Substitutions in a minibinder against a molybdopterin cofactor-binding domain-containing protein

The target was a molybdopterin cofactor-binding domain-containing protein from Alteromonadaceae.

Target sequence: MSEVENHPFGVANLRSESGLAPAHTRIGWYRAVYAIFWGFAYGVFTDELAEKAGVDTATMLHRLYDSNANPKQAEQVKRSKGVLDLVVEKSGYGKALPDGEGIGIAVHYSFQTYIAMAVHVRMKGDDFEVLRVDSAVDCGQVLNKDGATAQQEGAVAMGISLAKYCEVSFKDGAVVNSNFHDYPVMRISDMPEVHVHFIDSDAKPTGLGEPGMAPFAPALSNAIYQASGKRHRNLPIQPMKA

Starting binder sequence: GFDDGFDEAQEMLKKIFDAYDKFLEKFKDLDDPKSYKYILKFLNFLEEKMENGNIDDDFFDFFN

Predicted complex (target, then binder):
């Protein structure tokens, strides 16, 4: 039995629906990078749809979720709407802001973890400053709230590093910050305010690593669009030319 | 290493946004409730391709 399970693919494939393939495998690492980029594209696209429809992104997402009549996706729809509504409530999304400021929203689902983020930015010339991040999380039952909060705060920091500097690494099934291409490491003093909000849930606990960071980049792009009218469709998100 | 996967993801991102531009040109009437079902089909198509890791040039032939 044990020798049959020595192959990386066999072990990874048998590691259950709890959703944790070891990231040190080459397949697991590629999936995490692709999921981040896919999440970016999906989050930005929904904001572009909202603009075309003349509504805010939370309204557009609700229209999309409400149009989903697939009973196999009913729980996904319910839980995605749950984190969206919580992040709107906690962030003040939709309320008037000073000129040059914006709040962008994105929702992400992977490995049975549901994350919504609201990212608040202020423009500084062609550059931007992240002022606050609200993260609404449905990862099932939370047994240690302080630990889960710290893990999601770490995921936000990693999302910022990816979005601004393209710095992401994996070690033993977790995303860790490293010196890919000698990019600068984000300092603690550069962190915005981060507020984590959990959905009360009896569902089976799920992970926060890669799923917890994925909505940051699209929410940031959407926030900068609201603040400046400039649409970022590339990673890293860099200051736009004058 | 990491660079090969990252470069591939960047190229995929460009292809996705090219598909979005084509989609947005075709769907200009977002007051029609039927449009949202088609948008969901498009999004589900992309999500299925990404979950399965089948990323190639025919990935974006949704409109053909």
């Amino acid at each position: 039995m044990s020798e049959v399970e020595n192959h990386p693919f066999g072990v990874a494939n048998l590691r259950s629906e709890s959703g944790l393939a070891p990231a040190h495998t080459r397949i697991g690492w590629y999936r995490a990078v692709y999921a981040i980029f896919w999440g970016f594209a999906y989050g930005v696209f929904t904001d572009e749809l909202a603009e075309k429809a003349g509504v805010d992104t939370a309204t557009m997402l609700h229209r999309l979720y409400d149009s989903n009549a697939n009973p196999k996706q009913a729980e996904q729809v319910k839980r995605s709407k749950g984190v969206l509504d919580l992040v709107v409530e906690k962030s003040g999304y939709g309320k008037a802001l000073p000129d040059g400021e914006g709040i962008g929203i994105a929702v992400h689902y992977s490995f049975q973890t549901y994350i919504a983020m609201a990212v608040h930015v202020r423009m500084k010339g062609d550059d931007f400053e992240v002022l606050r991040v609200d993260s609404a999380v449905d990862c099932g039952q939370v047994l240690n709230k302080d630990g889960a909060t710290a893990q999601q705060e770490g995921a936000v920091a990693m999302g910022i590093s990816l979005a601004k500097y393209c710095e992401v690494s994996f070690k033993d099934g977790a995303v860790v910050n490293s010196n890919f291409h000698d990019y600068p490491v984000m300092r603690i003093s550069d962190m915005p305010e981060v507020h984590v909000h959990f959905i009360d849930s009896d569902a089976k606990p799920t992970g926060l690593g890669e799923p917890g960071m994925a909505p940051f980049a699209p929410a940031l792009s959407n926030a900068i669009y609201q603040a400046s009218g400039k649409r970022h469709r590339n990673l890293p998100i860099q200051p736009m030319k004058a | 290493g990491f660079d090969d996967g990252f470069d591939e993801a960047q190229e995929m991102l460009k292809k996705i946004f090219d598909a979005y531009d084509k989609f947005l040109e075709k769907f200009k009437d977002l007051d029609d409730p039927k449009s949202y079902k088609y948008i969901l089909k498009f999004l589900n198509f992309l999500e299925e391709k990404m979950e399965n890791g089948n990323i190639d040039d025919d990935f974006f032939d949704f409109f053909n």

Binding was never measured, and all structures and outcomes described here were computed predictions.

The first variant changed glutamate 47 to methionine in the binder's second helix, where the glutamate only grazed the target's Tyr42. With this substitution, the complex was predicted to be about as stable as before. Met47 lay against target Trp38 and binder Asp3 gained a salt bridge to target Lys171, but lost packing at target Tyr34 and Phe45 may have offset this. The starting design remained the running best.

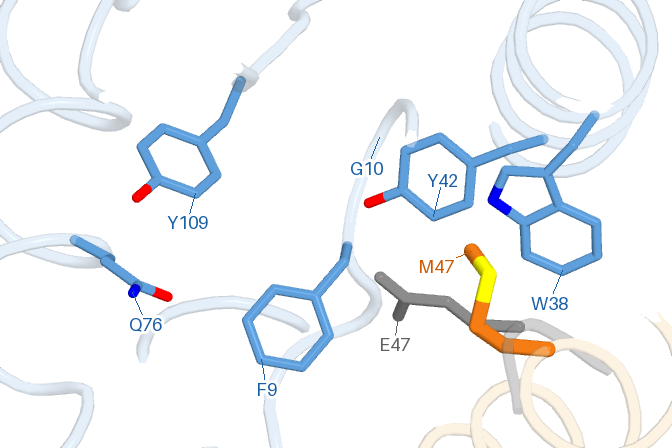
Glutamate 47 to methionine, with the old side chain in gray, the new one in orange and target residues, including Trp38 and Tyr42, in blue. Each close-up shows one of several predicted models, with close polar atoms joined by dashes; some don't hold up in repeat predictions, and the text doesn't count them.

The next variant changed phenylalanine 17 to tryptophan and leucine 24 to tyrosine, both in the first helix. Phe17 had touched target Phe40, Ala41, Val44 and Arg233, and Leu24 had touched target Phe45 and Lys52. Predicted affinity went up, and this variant became the running best. Trp17 met target Val44, Glu48 and Arg233 and hydrogen-bonded to the Arg233 backbone, while Tyr24 kept the leucine's partners and hydrogen-bonded to target Glu48. Rings that both pack and donate hydrogen bonds probably suited this partly charged patch, though neither substitution was tested alone.

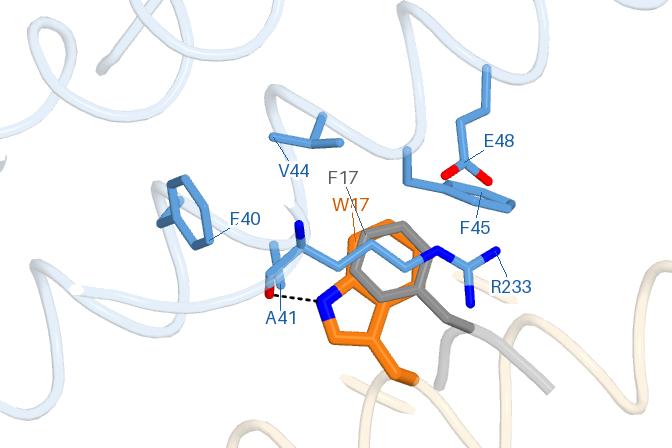
Phenylalanine 17 to tryptophan, near target Val44, Glu48 and Arg233.

Glutamate 8 to glutamine altered a first-helix residue that had no lasting target contact in the running best. Judged against that design, the variant's modelled hold was neither firmer nor looser. Gln8 also found no partner, so the charge there seemed to matter little. The substitution was not kept.

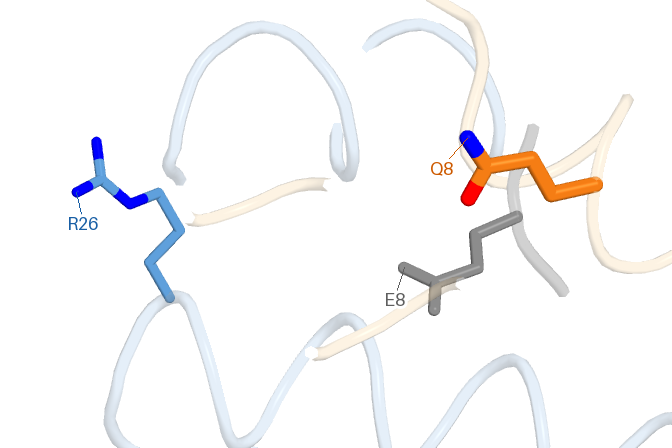
Glutamate 8 to glutamine, shown with target Arg26.

Leucine 40 to asparagine replaced a second-helix side chain resting on target Phe9, Ser67 and Asn68. The predicted outcome was no real change in binding, and the leucine stayed. Asn40 hydrogen-bonded to the backbone of target Leu64, which may have compensated for the lost packing.

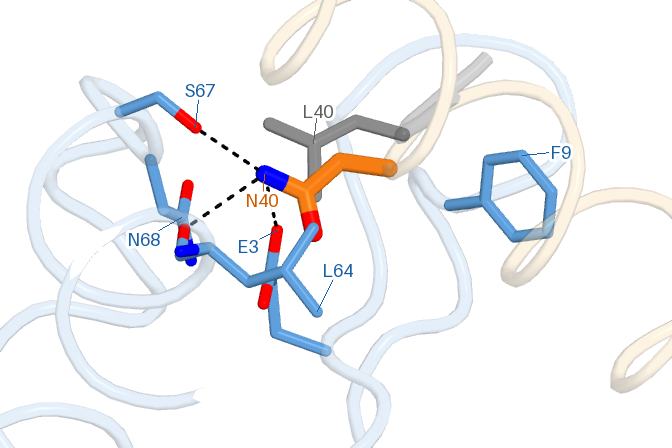
Leucine 40 to asparagine, near target Phe9, Leu64, Ser67 and Asn68.

Further along that helix, glutamate 51 to methionine replaced a residue that just brushed target Tyr34. In this variant, the computed bond with the target was about as strong as in the running best, which was retained. Met51 made no persistent contact, apparently leaving its nonpolar chain nothing to bury against. Binder Phe2 lost touch with target Phe170 at no evident cost.

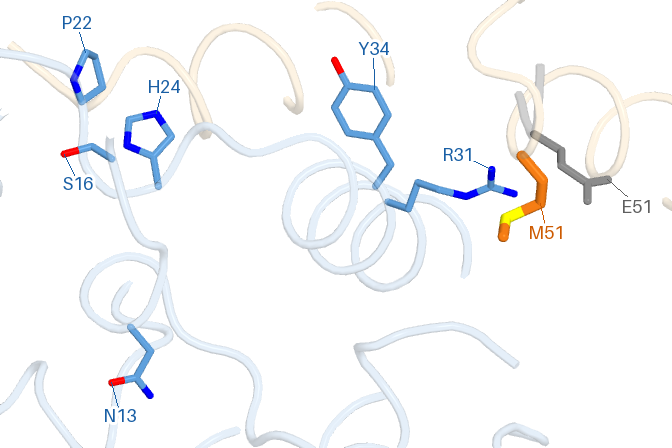
Glutamate 51 to methionine, near target Asn13, Arg31 and Tyr34.

One first-helix variant combined aspartate 7 to glutamate with leucine 13 to aspartate. Asp7 had no regular partner, while Leu13 sat against target Phe37, Phe40 and Ala41. With both substitutions, the complex was expected to be less stable, and neither was kept. Glu7 remained free, Asp13 reached only target Phe37, and binder Met12 lost contact with that ring. A carboxylate facing a hydrophobic patch was the likelier cause, since it gives up water without gaining a polar partner, but its effect was not isolated.

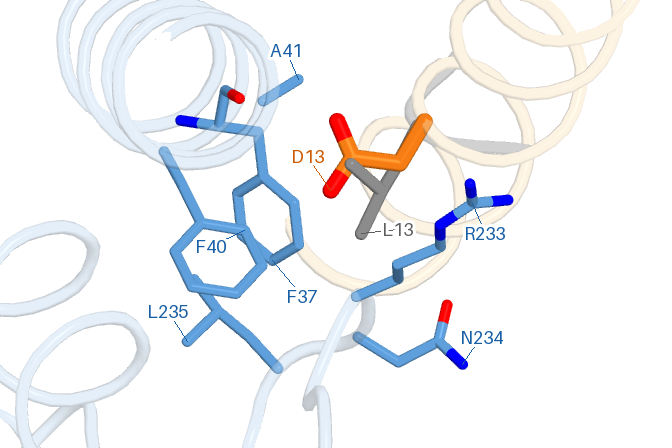
Leucine 13 to aspartate, near target Phe37, Phe40 and Ala41.

Near the binder's amino terminus, aspartate 3 to tyrosine came with aspartate 4 to isoleucine. The aspartates had only skimmed target Trp29 and Tyr30, respectively. Predicted affinity stayed about level, and the running best stood. Tyr3 leaned on target Ser178 and Ile4 on target Trp29, but helix ends often fray, which may have limited the value of these contacts.

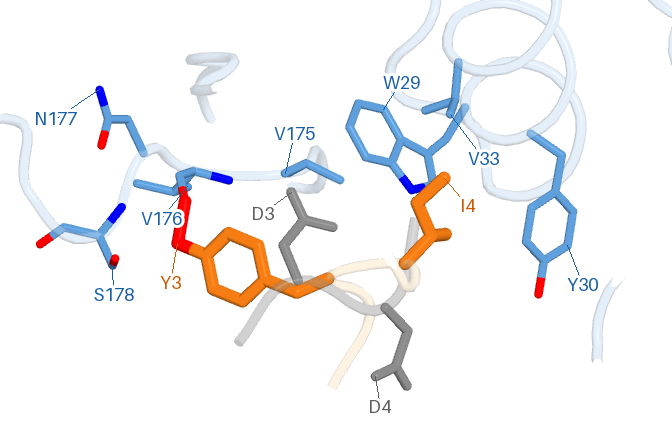
Aspartate 3 to tyrosine and aspartate 4 to isoleucine, near target Trp29, Tyr30 and Ser178.

Phenylalanine 23 to methionine replaced a first-helix ring that lay against target Phe45. Compared with the running best, the variant's predicted hold was far looser, and it was dropped. Met23 had no stable contact with the target, and the binder shifted position. The rigid ring probably helped seat the binder in a way that a flexible chain could not.

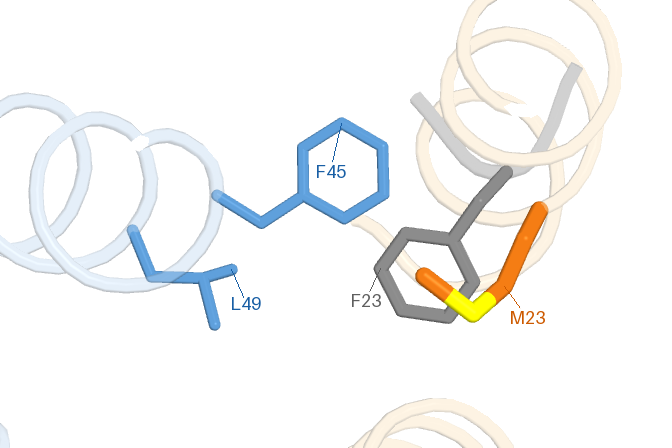
Phenylalanine 23 to methionine, near target Phe45 and Leu49.

Leucine 13 to phenylalanine put a ring where the leucine had met target Phe37, Phe40 and Ala41. The computed outcome was a loss of binding, so the leucine stayed. Phe13 kept those partners and also reached target Arg233, but binder Phe2 and Met12 lost their contacts with target Phe170 and Phe37, respectively. The extra bulk may have disturbed the fit along the helix.

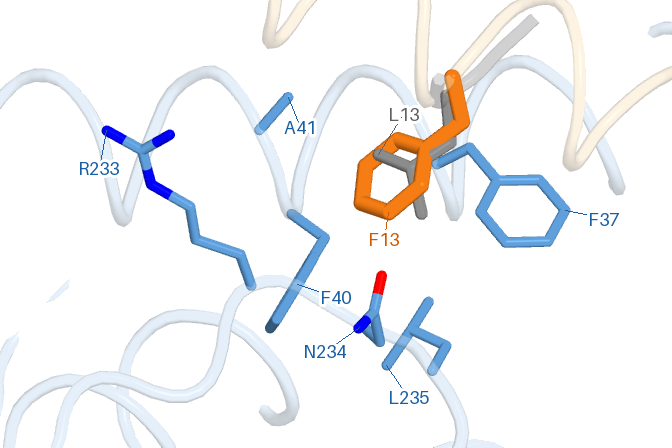
Leucine 13 to phenylalanine, near target Phe37, Phe40, Ala41 and Arg233.

Tyrosine 20 to phenylalanine removed the hydroxyl from a first-helix ring packed against target Ala41 and Phe45. In this variant, the modelled bond with the target was stronger, and it became the running best, carrying Trp17 and Tyr24 forward. Phe20 had the same partners, and binder Leu40 gained contact with target Pro8. The local contacts did not explain the gain, though a plain ring may have been easier to bury on this nonpolar surface.

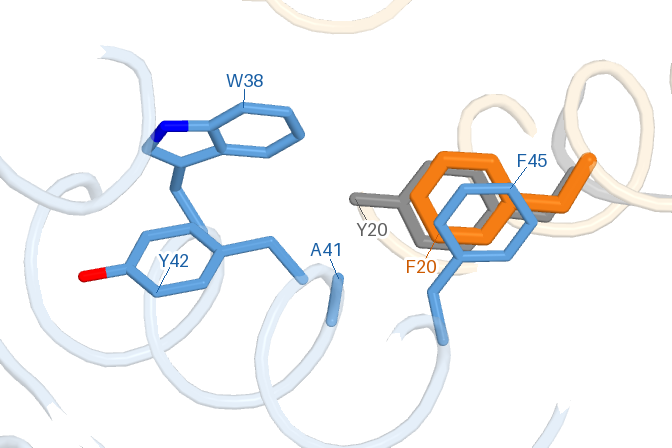
Tyrosine 20 to phenylalanine, near target Trp38, Ala41, Tyr42 and Phe45.

Leucine 13 to lysine placed a positive charge at the position facing target Phe37, Phe40 and Ala41. With this substitution, the complex was predicted to be less stable, and the variant was set aside. Lys13 touched only target Phe37, and the binder moved. Its Phe6 and Ala9 left that ring, and its Gln10 lost a hydrogen bond to the backbone of target Leu235. New contacts from binder Ile16 and Trp17 did not compensate, suggesting that the patch tolerated charge poorly.

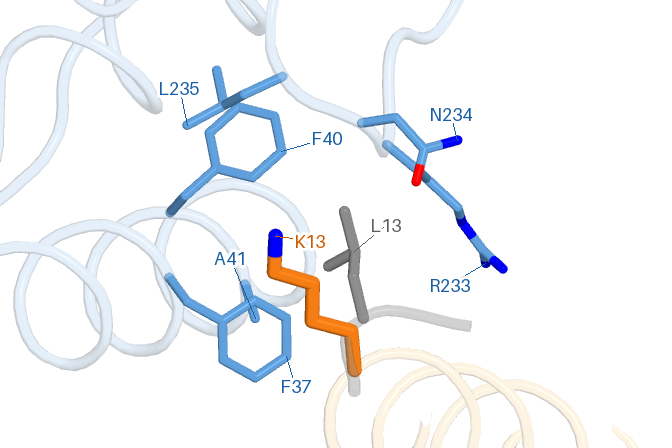
Leucine 13 to lysine, near target Phe37, Phe40, Ala41 and Leu235.

Phenylalanine 2 to tyrosine added a hydroxyl at the start of the first helix, where the ring rested on target Trp29. Computed affinity was essentially flat, and the substitution was not adopted. Tyr2 lay against target Glu167 and Ser169 instead, apparently an even trade.

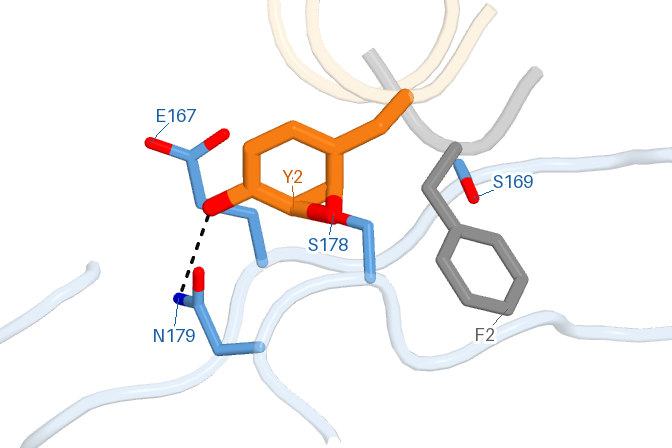
Phenylalanine 2 to tyrosine, near target Glu167 and Ser169, with the old binder superimposed on the new pose.

Another variant paired tyrosine 24 to methionine with tyrosine 36 to leucine. Tyr24 had touched target Phe45 and Lys52 and hydrogen-bonded to Glu48, while Tyr36, in the second helix, had covered target Met60, Arg63 and Leu64 and hydrogen-bonded to Arg63. Judged against the running best, the predicted hold was looser, and both tyrosines stayed. Met24 packed against target Phe45, Leu49 and Lys52, and Leu36 against target Arg63 alone. The missing hydrogen bonds plausibly contributed, but this variant could not separate the substitutions.

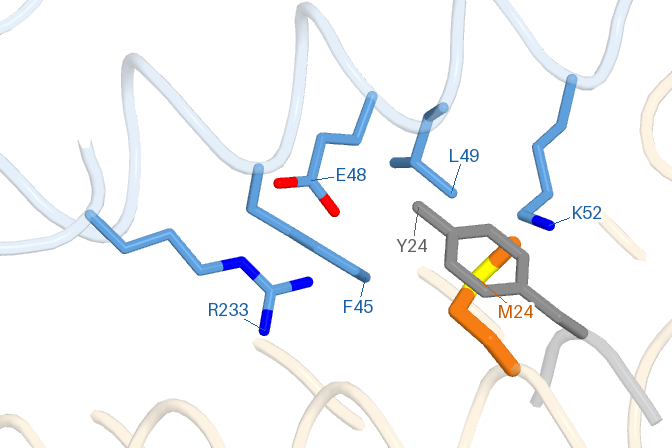
Tyrosine 24 to methionine, near target Phe45, Glu48, Leu49 and Lys52.

Tryptophan 17 to histidine was tried with isoleucine 39 to valine. Trp17 had spanned target Val44, Phe45, Glu48 and Arg233, and Ile39, in the second helix, had touched target Leu49 and Leu64. The modelled outcome was a loss of binding, and the pair was discarded. His17 kept the backbone hydrogen bond and packing at target Arg233 but nothing else, whereas Val39 kept its partners and added target Phe45. This pointed to the smaller ring at position 17, without clearing the valine.

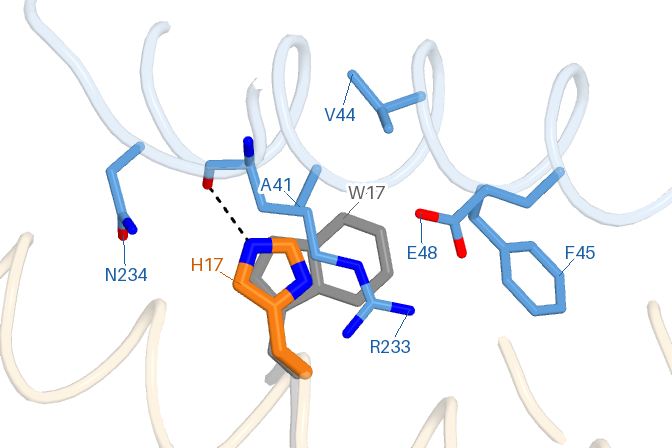
Tryptophan 17 to histidine, near target Val44, Phe45, Glu48 and Arg233.

Leucine 13 to valine shortened the side chain lying against target Phe37, Phe40 and Ala41. In this variant, the predicted bond with the target was weaker than in the running best, which was retained. Val13 reached only target Phe37, and binder Leu40 lost target Pro8 and Leu64. Being nonpolar was apparently not enough without leucine's reach, and valine is also less favorable in helices.

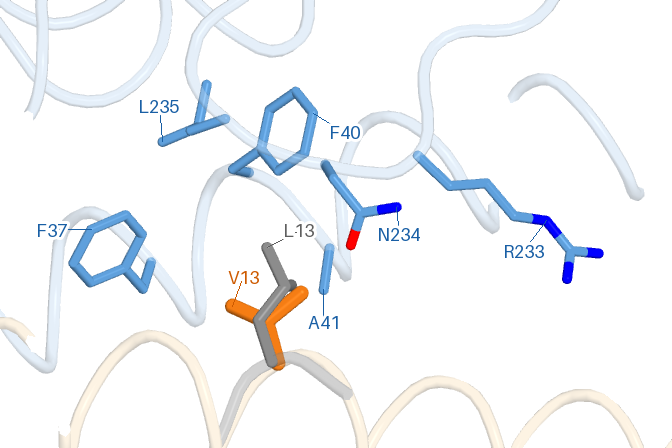
Leucine 13 to valine, near target Phe37, Phe40 and Ala41.

Leucine 13 to methionine came with isoleucine 39 to methionine. The leucine had met target Phe37, Phe40 and Ala41, and the isoleucine target Leu49 and Leu64. With both methionines, the complex was expected to be less stable, and neither was carried forward. Met13 no longer touched target Ala41, while Met39 kept the isoleucine's partners. Flexible chains may have fitted less snugly than branched ones, though either substitution could have been responsible.

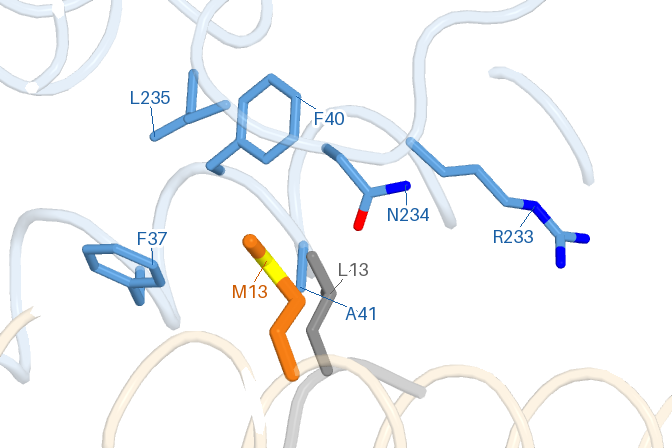
Leucine 13 to methionine, near target Phe37, Phe40 and Ala41.

Aspartate 4 to asparagine neutralized a first-helix residue in only glancing contact with target Arg26. Predicted affinity hardly moved, and the running best was unchanged. Asn4 had no consistent partner, suggesting that the aspartate's charge had contributed little.

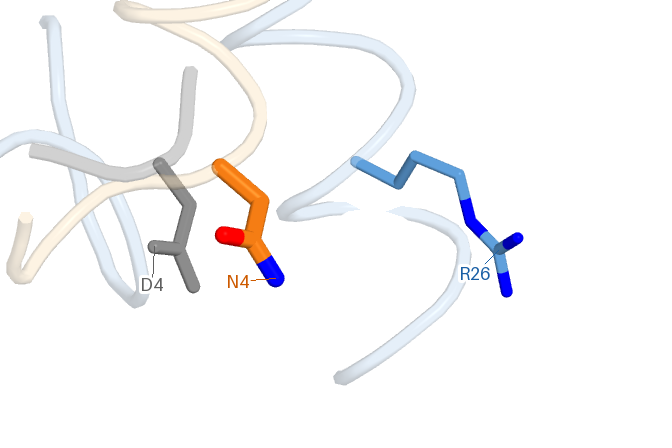
Aspartate 4 to asparagine, shown with target Arg26.

Tyrosine 36 to leucine was also tried alone, replacing the ring that lay across target Met60, Arg63 and Leu64. Relative to the running best, the computed hold was looser, and the tyrosine was retained. Leu36 touched only target Arg63 and could not form the tyrosine's hydrogen bond to it, which probably explained the loss. This substitution could therefore have accounted for the earlier result with Met24, whose own effect remained unknown.

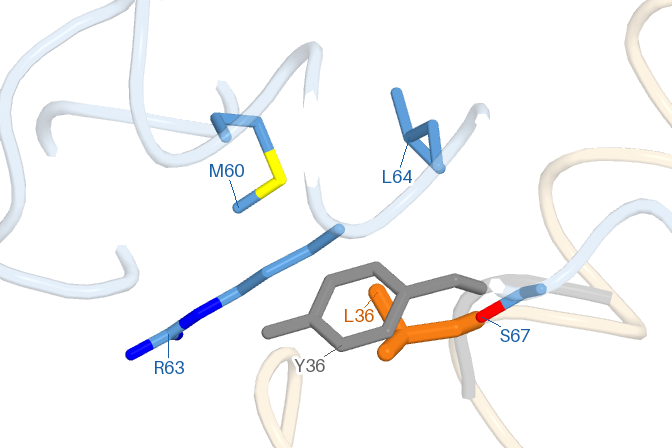
Tyrosine 36 to leucine, near target Met60, Arg63, Leu64 and Ser67.

The best design overall carried phenylalanine 17 to tryptophan, tyrosine 20 to phenylalanine and leucine 24 to tyrosine. It was predicted to bind better than the starting design, and its interface was modelled with confidence.

Final binder sequence: GFDDGFDEAQEMLKKIWDAFDKFYEKFKDLDDPKSYKYILKFLNFLEEKMENGNIDDDFFDFFN

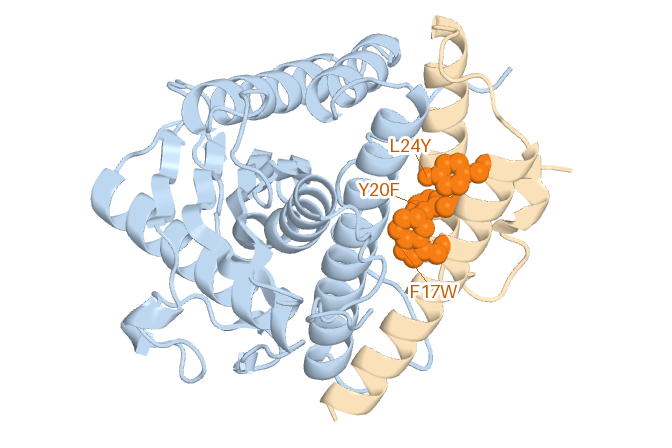
The whole final complex, with the target in pale blue, the binder in pale orange and side chains that differ from the start as orange spheres.

The predictions favored a binder that covered the target's hydrophobic stretch from Phe37 to Phe45 with closely fitting nonpolar side chains. On the binder, that meant leucine at 13, phenylalanine rather than tyrosine at 20, and phenylalanine at 23, where methionine caused the largest predicted loss. Beside that stretch, they favored large rings that also made hydrogen bonds: Trp17 to the backbone of target Arg233, Tyr24 to target Glu48, and Tyr36 to target Arg63. Of these, only Tyr36 was tested alone, and the case for keeping binder Ile39 likewise rested on paired substitutions.

The predictions disfavored charge, added bulk or a shorter side chain at binder position 13, and the removal of the ring at 23 or 36. They were largely indifferent to the substitutions tried at binder positions 2, 3, 4, 8, 40, 47 and 51, even where new contacts appeared.